Mutations in a minibinder against a TetR/AcrR family regulator

The target, a TetR/AcrR family transcriptional regulator from Rhodobacterales: MTEDAQKDAAEPRRARGRPVAMDPGERRDRILSALDDLFREVGLAGMTMSAIARRAGMSKQTLYDIFQDRDSLFDAYLERRFALLHCQDVLEDDGAAFETRVRRLFRFDEPSEAWDLPIALLRLAIAEAEHHPRLASRCLENGPRTKQARLKRELDLAVARGELKIADTCAAAALLMDMLHLPMLEVLVSPRERPSTRDWEQRFNYGLSTFLSAVS

The starting minibinder, 63 residues in three helices: MSFTAEDFRSFSPDFLEFLIARHREARKKLATSSGSGRESARRFLRLTERILLALFDRFARFL

Co-folded model of the target and the binder:
């Protein structure tokens, strides 16, 4: 009997006719990718152990050899997705004018589908605020409070550059937030409707031009 | 930095519903399980909560 991990002293060669098995890590990644693809195609209802195994090109027994049960599989899948959430985007400051920088901050030019998840998260935060206050506080900190603080910094920069004349950029940022933001009350009470990108663009442009005319 | 089309497909309201359903299921299992089953449910509950908070960290900026 010979060791598969040991090379004879001088050779890279196949170990005695045994087939090269896929690395366990490679099988795991293939299963998780199959789950991801399947979820996109057929949603939650289609994510059965049989369907995942078939998509991964493996038997159900092979799947269970790697993941002891369905919960272990979904745990691993969620860990993989969690890793994607740790990548933070760094916004580039390319010296663009105030108006361009504000448009980037408000993301008004994103497709309407881009708002589906943030709005769903906000509704969840509201519904869970009493029993899960960390979700609500995280929503406020990383949403409107951060956006308003960034808007104030943009106003300060524009004043420093001589583009705008504003005595109180804190008050101006609060006002401009209210003028430019999606009409969130209407959005929140209409759970199956997306914000009209065209209507928001018109409101945004009017609000921004009105503001600029007052402070330029 | 804009999110890609892949990001929106990967982190959709459907994914959020899946995540919440798993979180609520884990909470129920924690209340009714013992031994290793209870410990497994606790780990899963913490994982789903971490992901929910991370979703807010990344996507609440749209709000």
């Amino acid at each position: 009997m010979t060791e598969d991990a040991q090379k004879d002293a001088a050779e890279p060669r196949r170990a005695r006719g045994r087939p090269v098995a896929m690395d366990p890590g490679e099988r795991r990644d293939r299963i998780l990718s199959a789950l991801d693809d399947l979820f996109r195609e057929v949603g939650l209802a289609g994510m059965t152990m049989s369907a995942i195994a078939r998509r991964a090109g493996m038997s159900k027994q092979t799947l269970y050899d790697i993941f002891q049960d369905r919960d272990s599989l979904f745990d691993a899948y969620l860990e993989r997705r969690f890793a994607l959430l740790h990548c933070q985007d760094v916004l580039e400051d390319d010296g663009a004018a105030f108006e361009t920088r504000v448009r980037r901050l408000f993301r008004f030019d994103e497709p309407s589908e881009a708002w589906d998840l943030p709005i769903a998260l906000l509704r969840l935060a509201i519904a869970e605020a009493e029993h899960h206050p960390r979700l609500a506080s995280r929503c406020l900190e990383n949403g409107p409070r951060t956006k308003q603080a960034r808007l104030k910094r943009e106003l300060d920069l524009a004043v420093a550059r001589g583009e705008l004349k504003i005595a109180d950029t804190c008050a101006a940022a609060a006002l401009l937030m209210d003028m430019l933001h999606l009409p969130m009350l209407e959005v929140l009470v209409s759970p199956r409707e997306r914000p009209s990108t065209r209507d928001w663009e018109q409101r945004f442009n009017y609000g921004l031009s009105t503001f600029l005319s007052a402070v330029s | 930095m804009s999110f890609t089309a892949e990001d929106f497909r990967s982190f959709s309201p459907d994914f959020l519903e899946f995540l919440i359903a798993r979180h609520r299921e884990a909470r129920k299992k924690l209340a009714t399980s013992s031994g290793s089953g209870r410990e497994s449910a606790r780990r899963f509950l913490r994982l789903t909560e971490r992901i929910l908070l991370a979703l807010f960290d990344r996507f609440a900026r749209f709000l």

The site on the target was mostly helical. Its hydrophobic surface included Phe39, Leu44, Phe74, Leu78, Phe82, Leu117 and Leu121, alongside acidic residues such as Asp71 and Glu128 and basic ones such as Arg107 and Arg138. All structures and effects on binding were computed rather than measured. Each round began from the parent, meaning the best design up to that point.

Round 1 changed binder Met1 to His and Arg50 to Met, and was flagged for a predicted loss of affinity. At the N-terminus, Met1 had rested against target Asp89 and made a backbone hydrogen bond to target Arg107, whereas His1 only grazed target Cys87 and Gln88. In the third helix, Met50 kept the contact with target Phe82. A looser terminus may explain the loss, though the mutations were not tested apart.

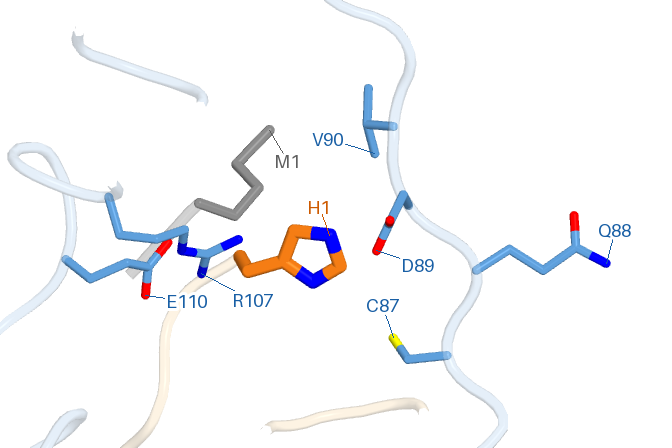
Met1 to His near target Cys87, Gln88, Asp89 and Arg107, with the old binder laid onto the new pose, the old side chain gray, the new one orange and target residues blue. In every panel, a dashed line is a polar contact in that particular model; some don't hold up in repeat predictions, and the text doesn't count them.

Round 2 tried Phe11 to Met and Leu47 to Tyr, which were predicted to weaken the interaction. Phe11, in the loop after the first helix, had touched target Leu85, and Leu47, in the third helix, had lain against target Asp75, Leu78 and Glu79. The mutant could not be placed reliably on the target, so there were no new contacts to interpret.

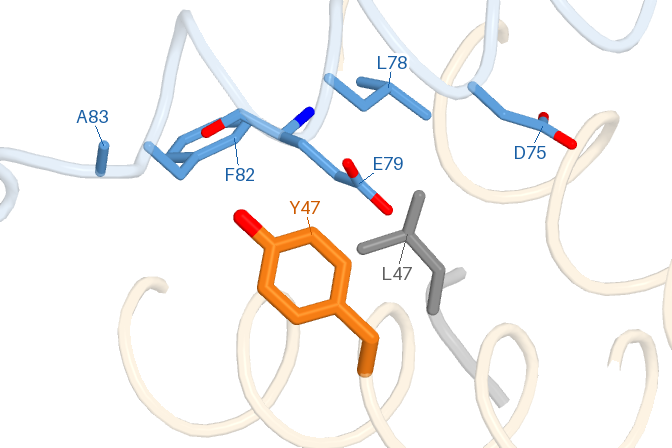
Leu47 to Tyr, with target Asp75, Leu78 and Glu79.

With Leu47 to Met and Ala60 to Met in place in round 3, predicted binding rose. Late in the third helix, Ala60 had reached only target Asn142, while Met60 also reached target Leu121, Leu122 and Cys139. Binder Met47 kept only the contact with target Glu79. The long, flexible side chain at 60 probably filled hydrophobic space that alanine had left empty. Both mutations passed into the parent.

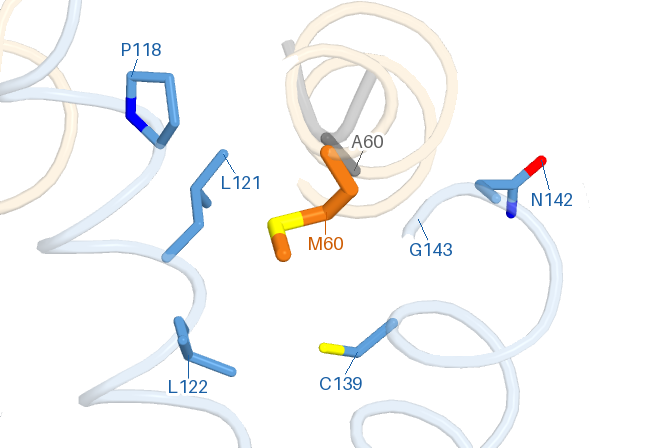
Ala60 to Met, with target Leu121, Leu122, Cys139 and Asn142.

For round 4, Phe18 to Glu and Ile51 to Phe, the computed call was worse. In the second helix, Phe18 had sat among hydrophobic target residues including Phe39, Leu44 and Phe74; Glu18 merely brushed target Gly43. Phe51 kept target Leu78 but exchanged target Phe82 for Phe74, and the binder shifted. A carboxylate was probably a poor substitute for a ring on so oily a patch.

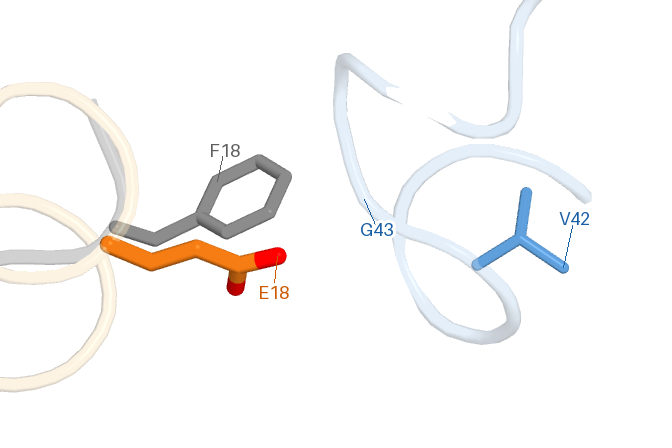
Phe18 to Glu near target Val42 and Gly43, with the old binder laid onto the new pose.

Round 5, Lys28 to Arg and Phe62 to Tyr, was flagged as making little difference to predicted affinity. Position 28, in the second helix, had no lasting target contact with either residue. Near the C-terminus, Tyr62 still leaned on target Arg107 but lost the contact with target Trp115 and the backbone hydrogen bond to target Lys147. The parent stayed as it was.

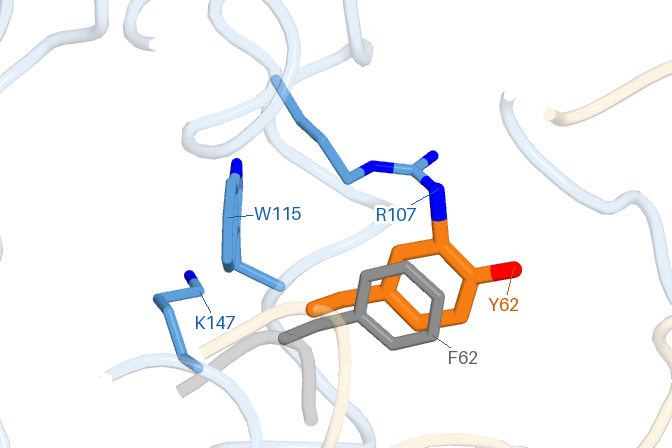
Phe62 to Tyr, with target Arg107, Trp115 and Lys147.

Round 6 brought Phe11 to Pro and Arg61 to Glu, which greatly strengthened the modelled interaction. Pro11 kept target Leu85 and exchanged target Arg81 for Leu117. Position 61 traded a salt bridge with target Asp89 for one with target Arg150. The binder also shifted, bringing its Phe3, Ala5 and Phe8 onto target Leu44, Asp36 and Phe39, respectively. Proline may have stiffened the loop, and glutamate may have suited its basic surroundings. The pair was carried forward.

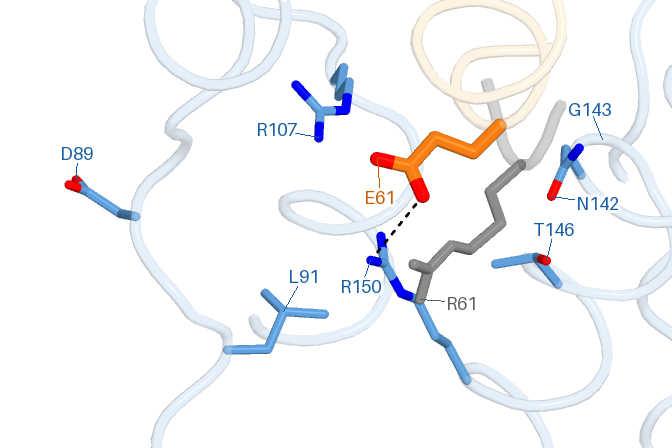
Arg61 to Glu, with target Asp89, Arg107, Asn142 and Arg150.

With Phe3 to Leu and Ala5 to Asn in round 7, predicted binding fell. In the N-terminal loop, Leu3 kept target Leu44 and added target Phe39. In the first helix, Asn5 gave up target Asp36 for a hydrogen bond to target Arg81. These local contacts did not explain the drop, although farther away binder Arg43 lost its hold on target Ala45.

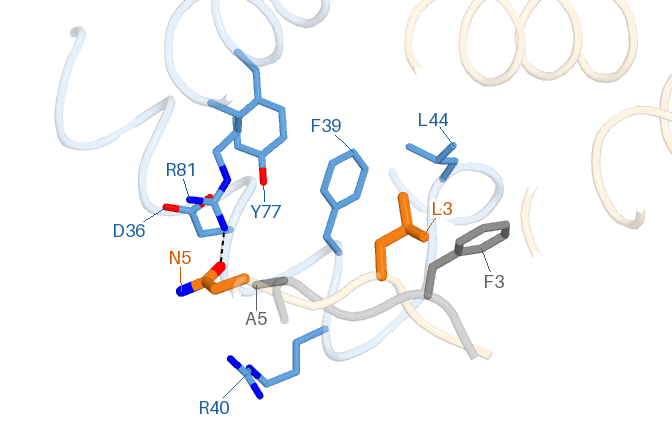
Phe3 to Leu and Ala5 to Asn, with target Asp36, Phe39, Leu44 and Arg81.

Round 8 changed Glu49 to His and Arg50 to His in the third helix, and the prediction came out worse. His49 lost the contact with target His132. Arg50 had by now formed salt bridges with target Asp71 and Asp75; His50 still touched both, but a hydrogen bond to the latter replaced the bridges. A shorter, mostly neutral side chain probably matched this acidic pair less well.

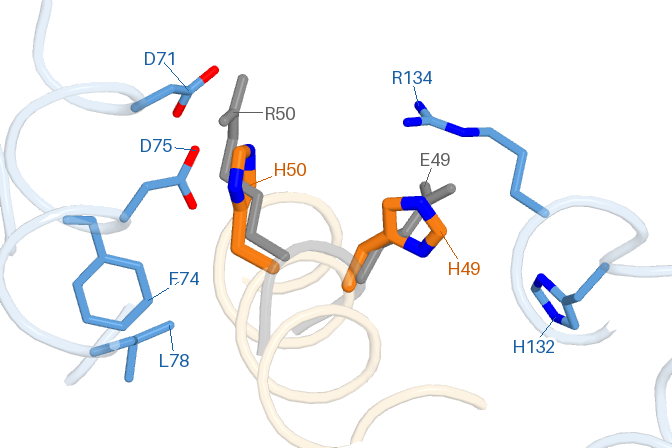
Glu49 to His and Arg50 to His, with target Asp71, Asp75 and His132.

In round 9, Leu53 to Trp and Ala54 to Leu drew a flag for a large predicted loss of affinity. Both mid-helix positions kept their partners: target Arg134, Leu135 and Arg138 for 53, and target Leu78 and Phe82 for 54. Binder Arg43, however, came away from target Ala45 and Arg70. The extra bulk may have kept the third helix from seating closely.

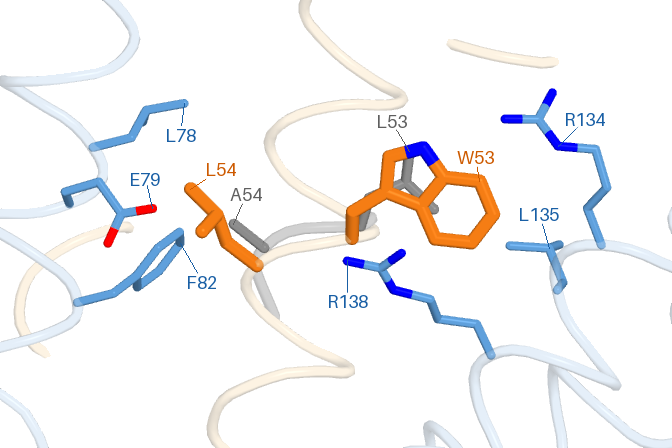
Leu53 to Trp and Ala54 to Leu, with target Leu78, Phe82, Leu135 and Arg138.

Round 10 tried Leu52 to Val and Arg58 to Glu, which sharply weakened the computed interaction. Position 52 only skimmed target Leu124 and Leu135 before and after, and position 58 stayed against target Phe82, so the contacts did not account for the size of the loss. Valine's poorer fit to a helix or the charge reversal could have contributed.

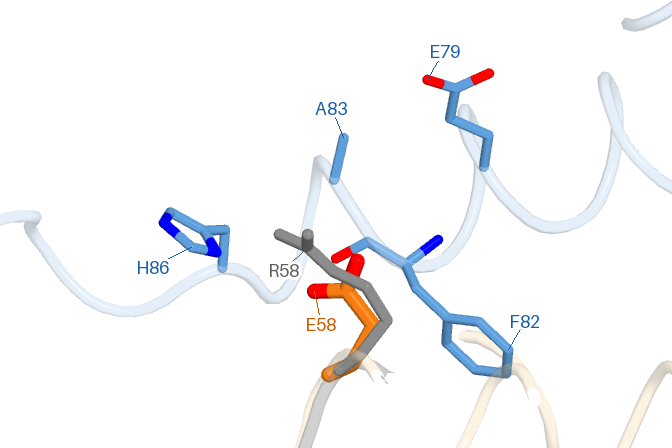
Arg58 to Glu, with target Glu79, Phe82 and His86.

With Phe56 to Ala and Phe62 to Tyr in place in round 11, predicted binding rose. Ala56 kept target Arg138 and Cys139 but no longer reached target Leu121, Ala125 or Leu135. Tyr62 left target Arg107 and Lys147 to touch target Ala114 and make a backbone hydrogen bond to target Trp115. Elsewhere, binder Glu49 gained a hydrogen bond to target His132. Tyr62 had been part of a neutral pair in round 5, so relief of crowding at 56 was plausible, but the parent had also changed since then. Both mutations were kept.

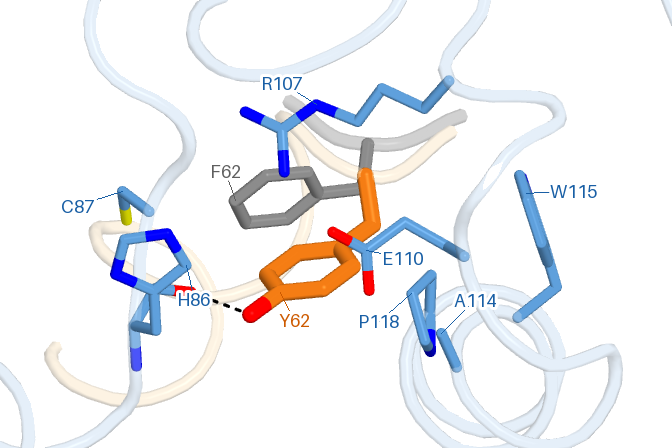
Phe62 to Tyr, with target Arg107, Ala114 and Trp115.

For round 12, Leu53 to Ser and Asp57 to Glu, the computed call was much worse. Ser53 hydrogen-bonded to target Arg138 but lost target Arg134 and Leu135. Glu57 preserved the salt bridge to target Arg138, yet only touched target Asn142 where aspartate had hydrogen-bonded to it. Lost hydrophobic cover and an overlong acidic side chain may both have mattered.

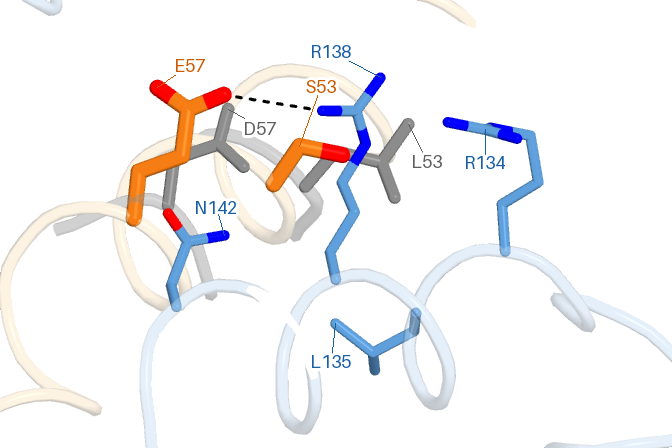
Leu53 to Ser and Asp57 to Glu, with target Arg134, Leu135, Arg138 and Asn142.

Round 13, Arg58 to Val and Met60 to Trp, was flagged for a steep fall in predicted affinity. Val58 touched target Phe82, Leu85 and His86 but lacked arginine's hydrogen bonds to the target backbone. Trp60 left target Pro118, Leu121, Leu122 and Cys139 and lay against target Asn142, Thr146 and Arg150, suggesting that the ring was too large for the space methionine had filled.

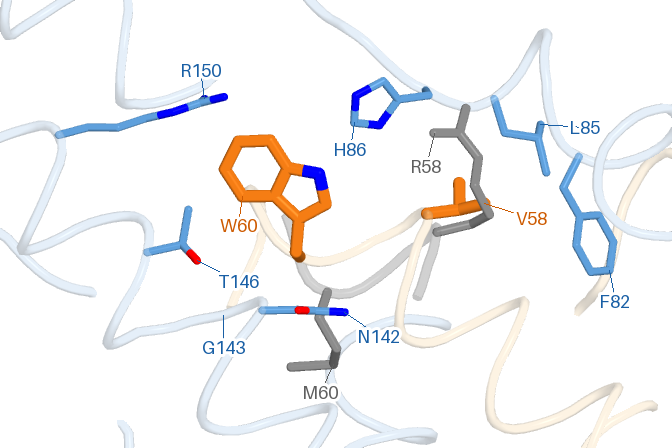
Arg58 to Val and Met60 to Trp, with target Phe82, Leu85, Thr146 and Arg150.

Round 14 introduced Asp57 to Leu and Met60 to Ser, which were predicted to weaken the interaction severely. No dependable placement emerged, so only the old contacts offered a clue. Leucine could not reproduce aspartate's polar bonds to target Arg138 and Asn142, and serine was presumably too small and polar for the space by target Leu121 and Leu122.

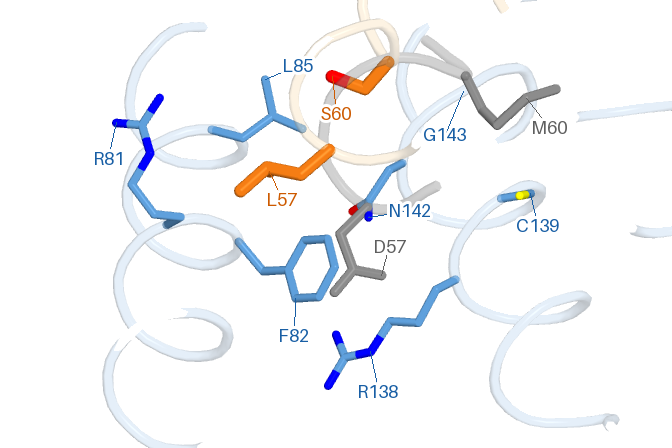
Asp57 to Leu and Met60 to Ser, with target Arg138, Cys139 and Asn142.

With Pro11 to Phe and Glu61 to Arg in round 15, predicted binding fell sharply. Phe11 added target Arg81 to the contact with target Phe82, but binder Phe3 lost target Phe39 and Leu44. Glu61 had been salt-bridged to target Arg107; Arg61 put a like charge beside it while pairing with target Asp89. This reversal of round 6 supported the value of that pair without separating its members.

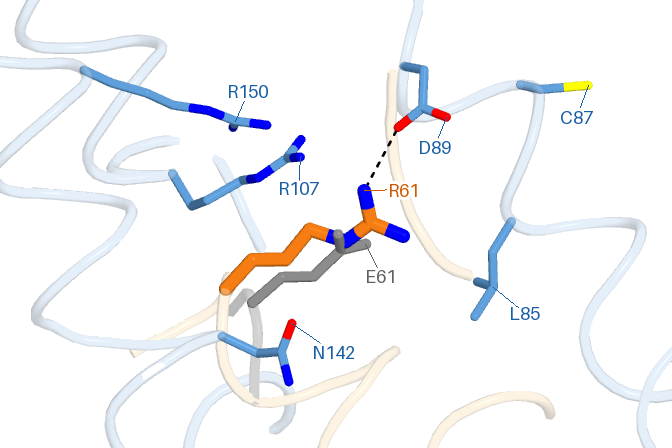
Glu61 to Arg, with target Asp89, Arg107 and Arg150.

Round 16 changed Ser12 to Asp and Ile51 to Trp, and the prediction was far worse. In the loop, Asp12 lost serine's faint contact with target Leu117. Ile51 had fitted against target Phe74 and Leu78, whereas Trp51 met target Leu78 and Phe82. The binder moved, and its Phe3 and Phe8 left target Phe39, perhaps because the large ring acted as a wedge.

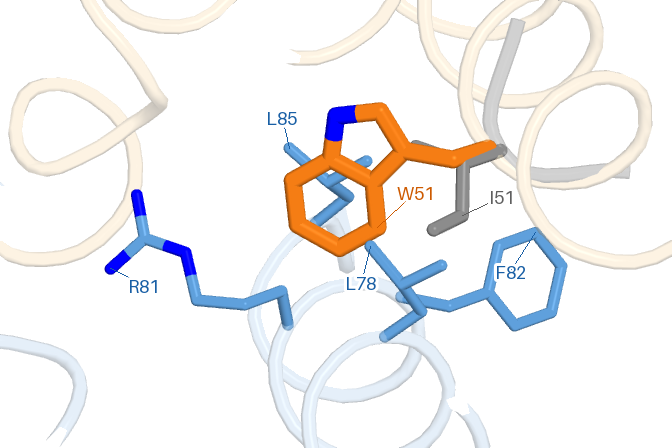
Ile51 to Trp near target Leu78 and Phe82, with the old binder laid onto the new pose.

In round 17, binder Met47 to Val and Leu63 to Trp were flagged for a predicted loss of affinity. Val47 kept target Leu44 and Phe74 but lost the target's own Met47. At the C-terminus, Trp63 retained leucine's contacts, added others including target Ile119 and Leu188, and hydrogen-bonded to the backbone of target Pro118. A short, branched residue in the helix or crowding at the terminus may have outweighed those gains; the contacts did not settle which.

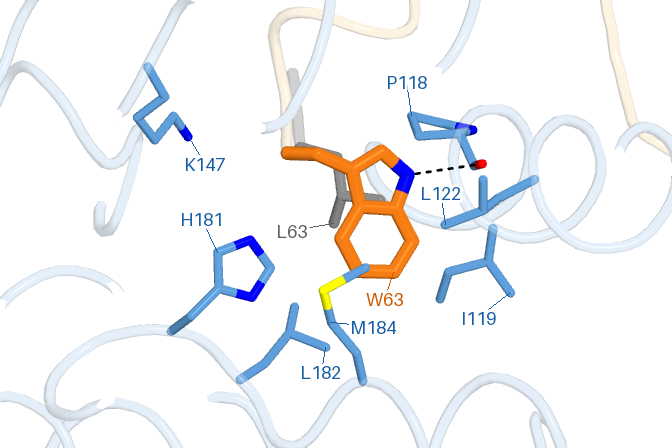
Leu63 to Trp, with target Pro118, Ile119, Leu122, His181 and Met184.

The best design was the one from round 11, which was predicted to bind far better than the start and had a confidently modelled interface. It carried Phe11 to Pro, Leu47 to Met, Phe56 to Ala, Ala60 to Met, Arg61 to Glu and Phe62 to Tyr.

Its sequence: MSFTAEDFRSPSPDFLEFLIARHREARKKLATSSGSGRESARRFLRMTERILLALADRFMEYL

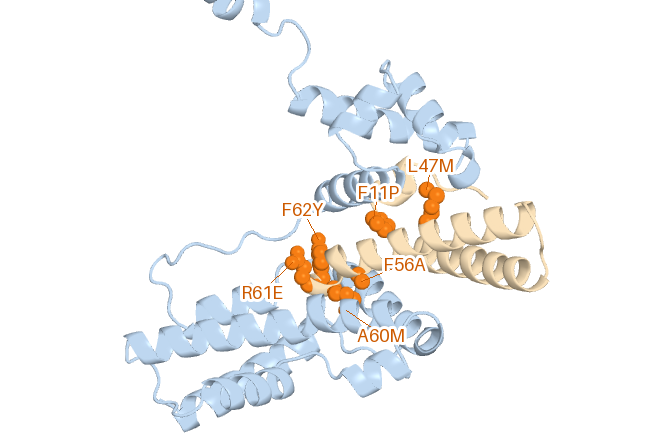
The whole final complex, with the target pale blue, the binder pale orange and side chains that differ from the start as orange spheres.

The predictions favored a binder whose third helix carried most of the interface, using small or medium hydrophobic side chains. Binder Met47, Ile51 and Ala54 covered the target surface around Phe74, Leu78 and Phe82, and Leu53 lay on target Leu135. Flexible Met60 reached target Leu121 and Leu122, while Leu63 sat against target Trp115 and Met184. Ala56 with Tyr62 was favored as a pair. So was Pro11 with Glu61, which went with binder Phe3 and Phe8 settling around target Phe39.

The favored polar residues complemented their target neighbours: binder Arg50 faced target Asp71 and Asp75, Asp57 bridged target Arg138 and Asn142, Arg58 bonded to the target backbone, and Glu61 paired with target Arg107. The predictions disfavored designs with added bulk at binder positions 51, 53 or 54, tryptophan at 60, serine at 53 or 60, or the loss or reversal of those charges. Because the mutations came in pairs, each single-position preference remained an inference.